# Tuning a minibinder against a MarR family regulator

The most distinctive residue of this site was a phenylalanine whose ring jutted from a target helix, with histidines and arginines nearby. The target was a DNA-binding MarR family transcriptional regulator from Pseudomonadota, and the binder had 92 residues.

Target sequence: MQNKVDLVNQVDDTAEQIFESIHTLMHQYRALQFAAIRADELGLTHMEGKVLGYFSRHPGASQSDLAQHSGRDKAQLTRLIARLKEAGLLQAHADARDRRTVRLTLTAEGEALHDTLRQQGRQLAAKAMGGIAAAQRRELLQLLQQVKCNLDQPD

Starting binder: MTLLEKFVEILEENKDEVNDPYWAYKVLKKFKDKYGKEALKELLKILDEVMFDPESPFLKGFSPEEKERLYQFLFLYDAEKKSGIFKDLVNQ

Backbone model:
């Protein structure tokens, strides 16, 4: 007969082991993302990459929209956006309805750089899923979505 | 030494442990244990500044390798702090 500690760990541990594995996997995945970004010598800081991604998903958004989305200091975002414009990665357009509002889109160079980041993410995700059939990947996704739904429910 | 220089020294001393899933937590805890809670709070403000400004005066004097260590830390720290993993370091 196993001791009481082993039985308690076996019963309690499965759910806790899943959450520990999620943390471990995400740490490893992010470390590999960083290494891939640096190996390609893209010349972007972490925050610059995130801001390019934001405007890729929200073309024509304003600096105020980004500040609200991120909860970040407006002055820091203004300087970061200015650097991205100076680097030729973002371009500004005046809002036709409100001349005080500046709308931002990626330039062609910004889009190409963002596409490189996206491709690195796809390659890493494909590597991480190696040996796992497509049906199993869909099942895993459904199970993770169920866990999220359970956590979202009020007590 | 500045607070950031002190922190980068801890990063260098622990550079071989980056694959530990709790590496970012552990290096911040080592900083707190050595320099105290108030120094940690001030360090976190400096880290936010540096994360947004690669030309920050705080970065003067660091080698490219030291900056790479710092940027690696910031990438993992920013991604992981949303989970609340670092809350006990600031609240205790």
């Amino acid at each position: 007969m196993q001791n009481k500690v082993d039985l308690v760990n076996q019963v309690d541990d499965t759910a806790e082991q899943i959450f520990e594995s999620i943390h471990t996997l995400m740490h490893q995945y992010r470390a590999l993302q960083f290494a891939a970004i640096r190996a390609d010598e893209l010349g972007l800081t972490h925050m610059e990459g995130k801001v390019l991604g934001y405007f890729s998903r929200h073309p024509g958004a304003s600096q105020s929209d980004l500040a609200q989305h991120s909860g970040r200091d407006k002055a820091q975002l203004t300087r970061l956006i200015a650097r991205l414009k100076e680097a030729g990665l973002l371009q500004a357009h005046a809002d036709a309805r409100d001349r005080r509002t500046v709308r931002l889109t990626l330039t062609a160079e910004g889009e190409a750089l963002h596409d490189t980041l996206r491709q690195q993410g796809r390659q890493l995700a494909a590597k991480a899923m190696g040996g796992i059939a497509a049906a199993q990947r869909r099942e895993l996704l459904q199970l993770l979505q169920q866990v999220k739904c359970n956590l979202d429910q009020p007590d | 030494m500045t607070l950031l220089e002190k922190f980068v020294e801890i990063l260098e001393e622990n550079k071989d442990e980056v694959n530990d899933p709790y590496w970012a937590y552990k290096v911040l805890k080592k900083f707190k244990d050595k320099y105290g809670k108030e120094a940690l709070k001030e360090l976190l403000k400096i880290l936010d500044e540096v994360m947004f400004d690669p030309e920050s005066p705080f970065l003067k004097g660091f080698s490219p390798e030291e900056k790479e260590r710092l940027y690696q830390f910031l990438f993992l720290y920013d991604a992981e702090k949303k989970s609340g993993i670092f809350k006990d370091l600031v609240n205790q």

All structures were computed, and each effect reflects a model's assessment of the interface rather than a measurement.

Binder helix 4 lay across that ring, target Phe34, and its neighbours His27 and Arg30. A binder loop met target Glu20 and His23, while helix 3 reached target Met47. Each variant was made from, and compared with, the best design so far.

## Helix 4 along the Arg30 face

Pro54Trp + Phe75Leu made predicted affinity fall sharply. Binder Pro54 had rested against target Thr45 and Arg83, and Phe75 against Arg30, Gln33, Phe34 and His46. The variant could not be docked reliably, so neither the bulkier loop residue nor the missing ring could be singled out.

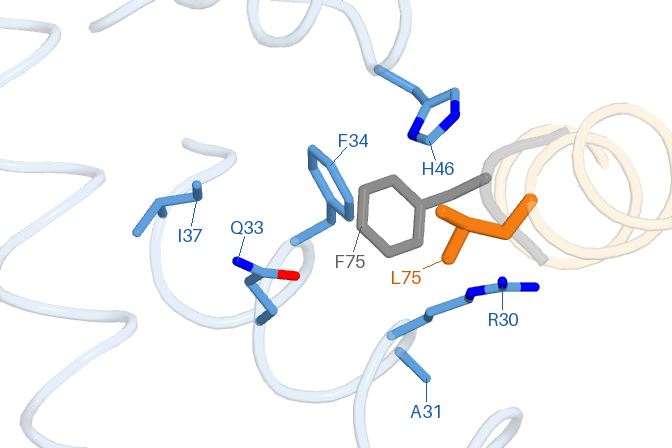
Phe75Leu, with the old side chain in gray, the new one in orange, and target residues including Arg30, Gln33, Phe34 and His46 in blue. Throughout, dashed lines are the polar contacts of just the one model drawn; only those that persist from model to model count as bonds in the text.

With Phe75His, predicted binding was weaker. The histidine hydrogen-bonded to target Gln33 and the Arg30 backbone, but stopped packing against Gln33 and His46. In this setting, the polar contacts apparently did not make up for the looser fit.

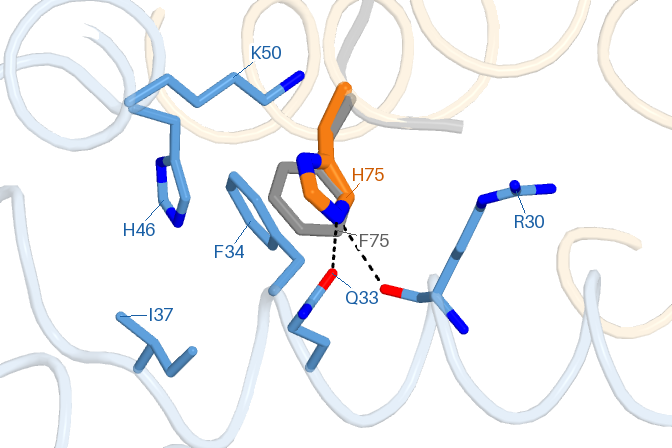
Phe75His with target Arg30, Gln33, Phe34 and His46.

Leu76Lys + Glu80Lys had a strongly negative predicted effect. Binder Leu76 had covered target His27, Arg30 and Ala31, while Glu80 hydrogen-bonded to His27. No dependable binding mode emerged. Adding positive charges near an arginine, while giving up a hydrophobic side chain, was a plausible cause.

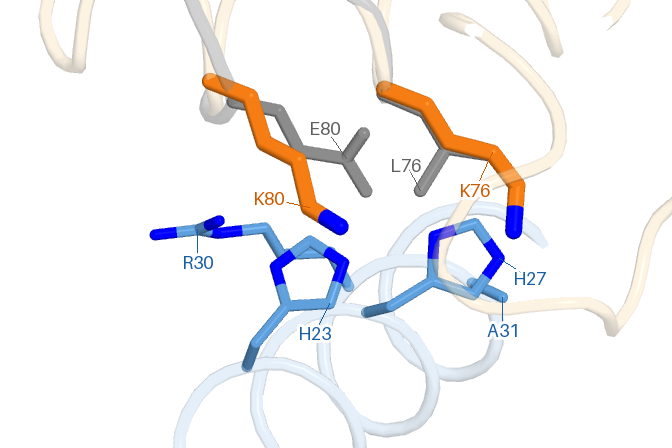
Leu76Lys + Glu80Lys laid onto the earlier design's pose, beside target His23, His27, Arg30 and Ala31.

Phe75His + Ala79Gly increased predicted affinity and became the best design so far. Binder Ala79 had leaned on target Arg30, whereas Gly79 hydrogen-bonded to it through the backbone. His75 retained the phenylalanine's packing partners and added hydrogen bonds to target Gln33, His46 and the Arg30 backbone. Since Phe75His alone had done worse, the glycine made the difference in this pair, perhaps by letting the helix settle closer.

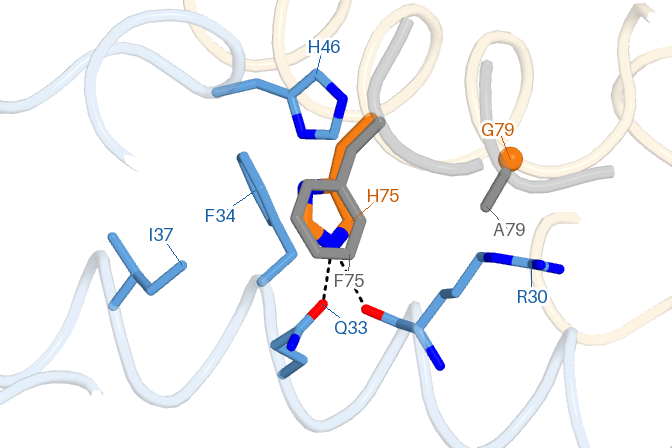
Phe75His + Ala79Gly with target Arg30, Gln33, Phe34 and His46.

Predicted affinity fell steeply with Tyr22Asn + Leu76Tyr. Binder Tyr22 had packed against target Glu20 and His23 and hydrogen-bonded to Glu20, while asparagine offered only a hydrogen bond to His23. Tyr76 touched the same residues as leucine, but binder Glu80 lost its bond to target His27. Either the smaller loop residue or crowding at 76 could have been responsible.

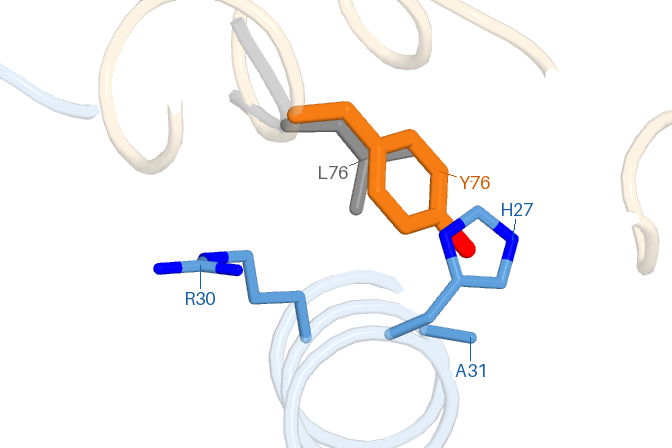
Leu76Tyr with target His27, Arg30 and Ala31.

## Around Phe34 and His46

Tyr71Glu raised predicted affinity and was carried forward. The tyrosine had simply packed against target Phe34. Glutamate kept that contact, reached Thr45, and hydrogen-bonded to both the side chain and backbone of His46, although binder His75 gave up its own bond to His46. A carboxylate seemed well suited to the hydrogen-bond donors beside the ring.

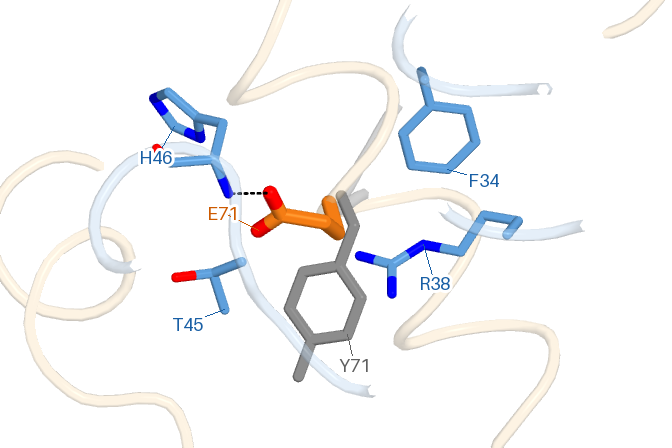
Tyr71Glu with target Phe34, Arg38, Thr45 and His46.

For Tyr22His + Asp78Glu, the predicted effect was negative. Binder His22 still hydrogen-bonded to target Glu20 but lost the tyrosine's packing. Glu78 preserved the aspartate's contacts with target His46 and salt bridges to Lys50 and Arg72, and also touched Met47. Binder Glu71, however, lost its bond to the His46 side chain. The longer acid may have disturbed this network, or the cost may have come from the loop.

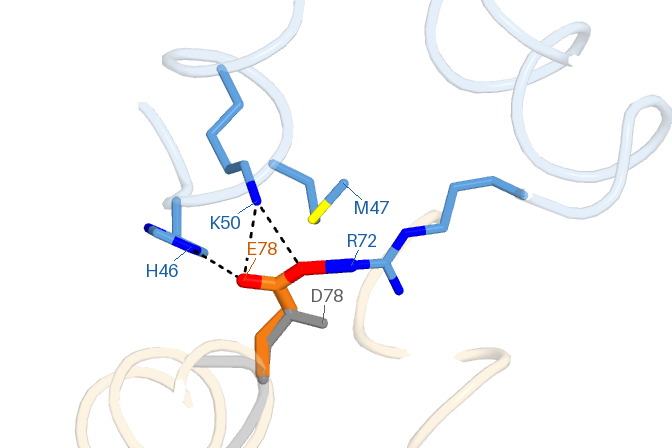
Asp78Glu with target His46, Met47, Lys50 and Arg72.

Gln72Ile + Leu76Phe gave much weaker predicted binding. Binder residue 72 still touched target Phe34, and 76 still touched His27, Arg30 and Ala31, while binder His75 lost its hydrogen bond to Gln33. These modest shifts did not explain so large a drop. An aromatic ring may have fitted poorly at 76, but it was never tried alone.

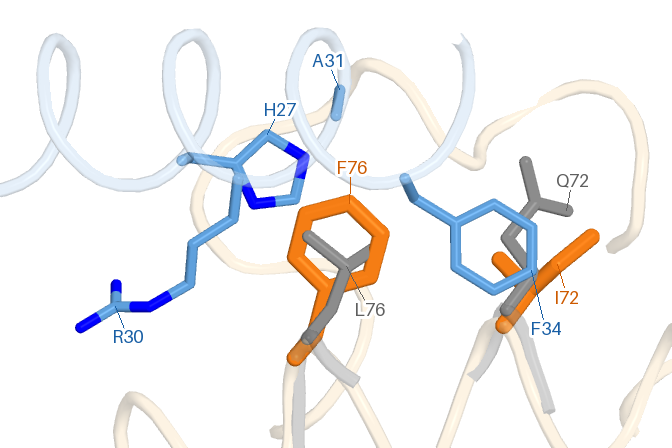
Gln72Ile + Leu76Phe with target His27, Arg30, Ala31 and Phe34.

## Helix 3 near Met47 and Gln76

Phe52Leu left predicted affinity about the same and was not kept. Leucine stayed against target Met47 and Gln76, but lacked the phenylalanine's packing with Arg72 and Leu77 and its backbone hydrogen bond to Arg83. A smaller hydrophobic residue appeared sufficient.

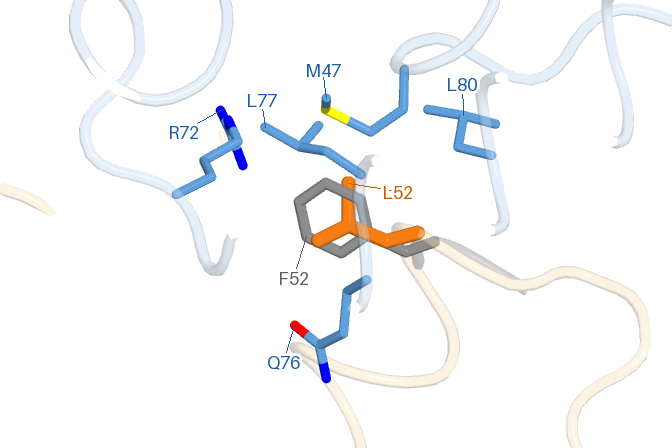
Phe52Leu with target Met47, Arg72, Gln76, Leu77 and Leu80.

The predicted effect of Glu49Ser was neutral, so the glutamate stayed. Its salt bridge to target Arg79 gave way to a serine that only grazed Gln76. That ion pair probably contributed little, as is common when water competes for charged groups.

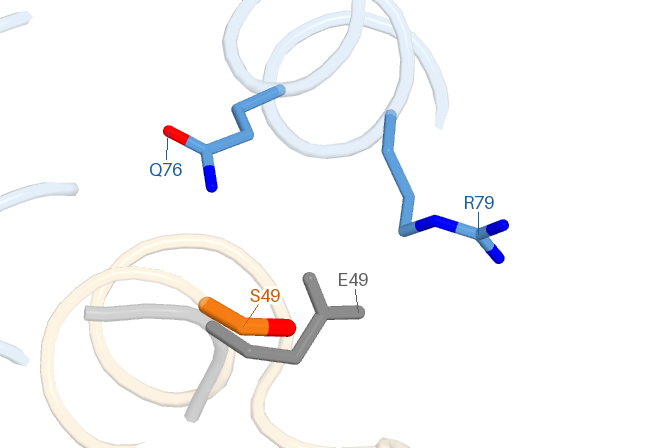
Glu49Ser with target Gln76 and Arg79.

## Back along helix 4

Glu68Tyr hardly moved predicted affinity and was set aside. Binder Glu68 had touched target Phe34 and Arg38, but tyrosine met only Phe34. Binder Glu71 and Asp78 also lost hydrogen bonds to target His46. The extra ring brought no evident net benefit.

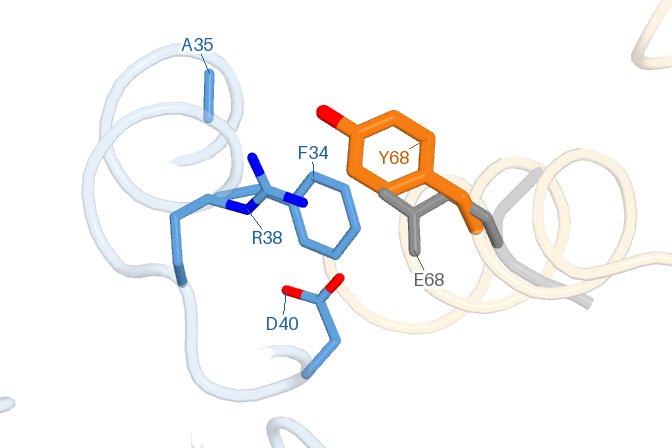
Glu68Tyr with target Phe34, Ala35, Arg38 and Asp40.

With Gln72Ile + His75Phe, predicted affinity decreased greatly. Ile72 again touched target Phe34. The restored Phe75 packed against the same residues as histidine but could not hydrogen-bond to target Gln33 or the Arg30 backbone. Both variants containing Ile72 fared badly, casting suspicion on this β-branched residue without isolating its effect.

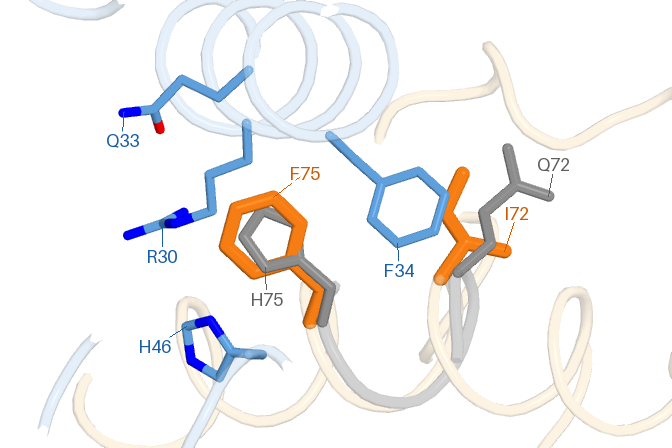
Gln72Ile + His75Phe with target Arg30, Gln33, Phe34 and His46.

Predicted binding was stronger with Glu68Ser + Lys82Gly, which became the best design so far. Ser68 traded the glutamate's packing for a hydrogen bond to target Arg38. Gly82 had no persistent partner, but removed a positive charge that had sat near target Arg72. Either mutation could have helped, even though binder Lys81 now approached that arginine and His75 lost its bond to the Arg30 backbone.

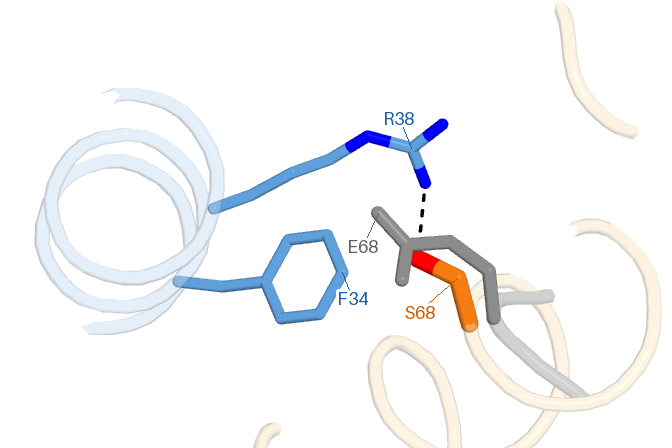
Glu68Ser with target Phe34 and Arg38.

Tyr22Arg + Glu71Ile caused a large fall in predicted affinity. Binder Arg22 made no lasting contact, despite the nearby acidic target Glu20. Ile71 retained packing against target Phe34 but lost Thr45 and the hydrogen bonds to His46. That loss fitted the earlier benefit of glutamate, though the missing tyrosine could also have mattered.

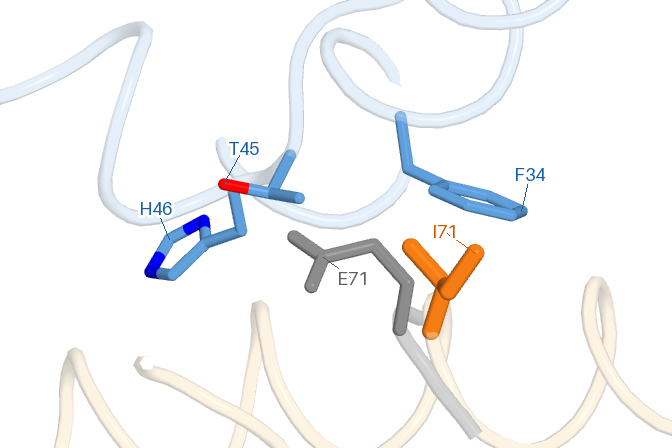
Glu71Ile with target Phe34, Thr45 and His46.

## Helices 2 and 3

Trp23His made predicted binding far weaker. Both side chains merely brushed target His27, so direct contacts did not explain the result. Binder Leu76 lost its packing against target Arg30, suggesting that the tryptophan may have supported the binder's own shape.

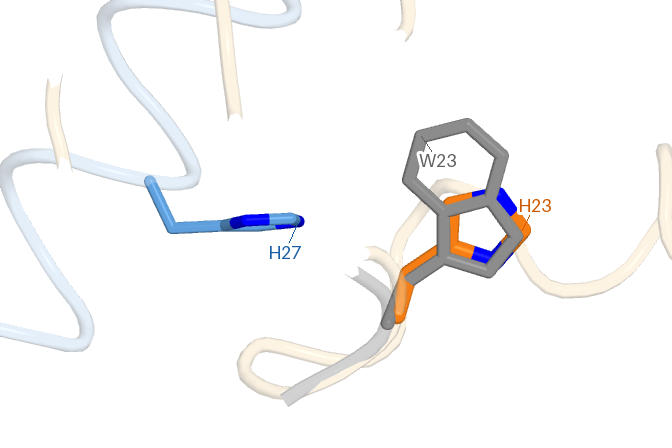
Binder Trp23His with target His27.

Phe52Ser decreased predicted affinity. Serine touched only target Gln76, giving up Met47, Arg72 and Leu77, and binder Asp48 lost its backbone hydrogen bond to Gln76. Since leucine had been tolerated and had still reached Met47, hydrophobic cover of that methionine seemed more important than aromaticity.

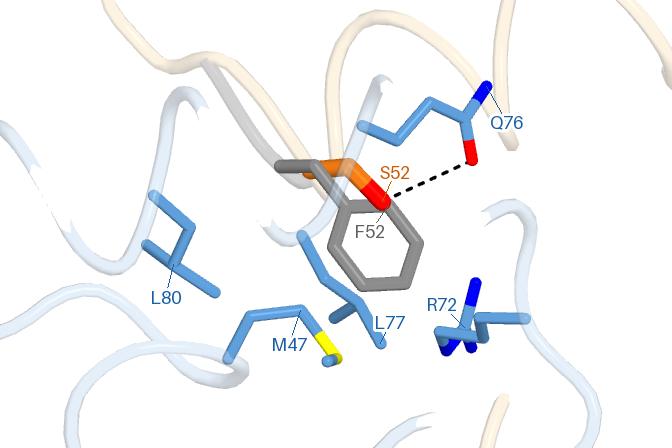
Phe52Ser with target Met47, Arg72, Gln76, Leu77 and Leu80.

## What the target wants

The overall best design carried Glu68Ser + Tyr71Glu + Phe75His + Ala79Gly + Lys82Gly. Its interface was modelled with confidence, and its predicted binding was far stronger than that of the starting binder.

Final binder: MTLLEKFVEILEENKDEVNDPYWAYKVLKKFKDKYGKEALKELLKILDEVMFDPESPFLKGFSPEEKSRLEQFLHLYDGEKGSGIFKDLVNQ

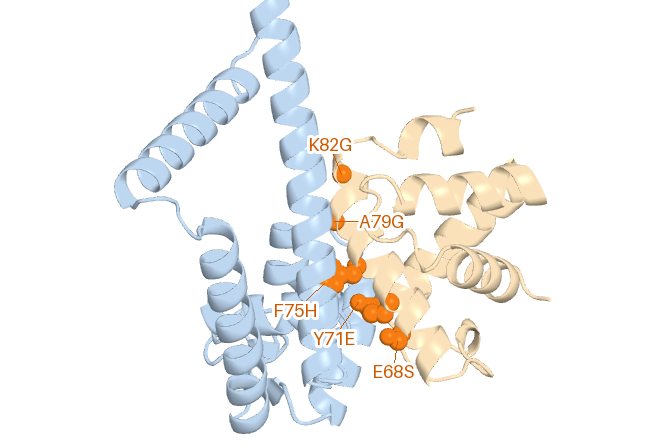
The whole final complex, with the target in pale blue, the binder in pale orange, and side chains that differ from the start as orange spheres.

The predictions favored a helix 4 that combined close packing with well-placed polar groups: glutamate at 71 facing target His46, and histidine at 75 facing Gln33, paired with glycine at 79 beside Arg30. Serine at 68 and glycine at 82 were favored as a pair. Elsewhere, the binder did best keeping Trp23 and a sizeable hydrophobic residue at 52, either phenylalanine or leucine, against target Met47.

The evidence for retaining binder Tyr22, Pro54, Gln72, Leu76, Asp78 and Glu80 was less direct, because each was changed only in double mutants, all with weaker predicted binding. The predictions argued against shrinking Trp23, putting serine at 52, or using His75 alongside Ala79. More tentatively, they discouraged isoleucine at 71 or 72, aromatic rings at 76, and added lysines near target His27 and Arg30.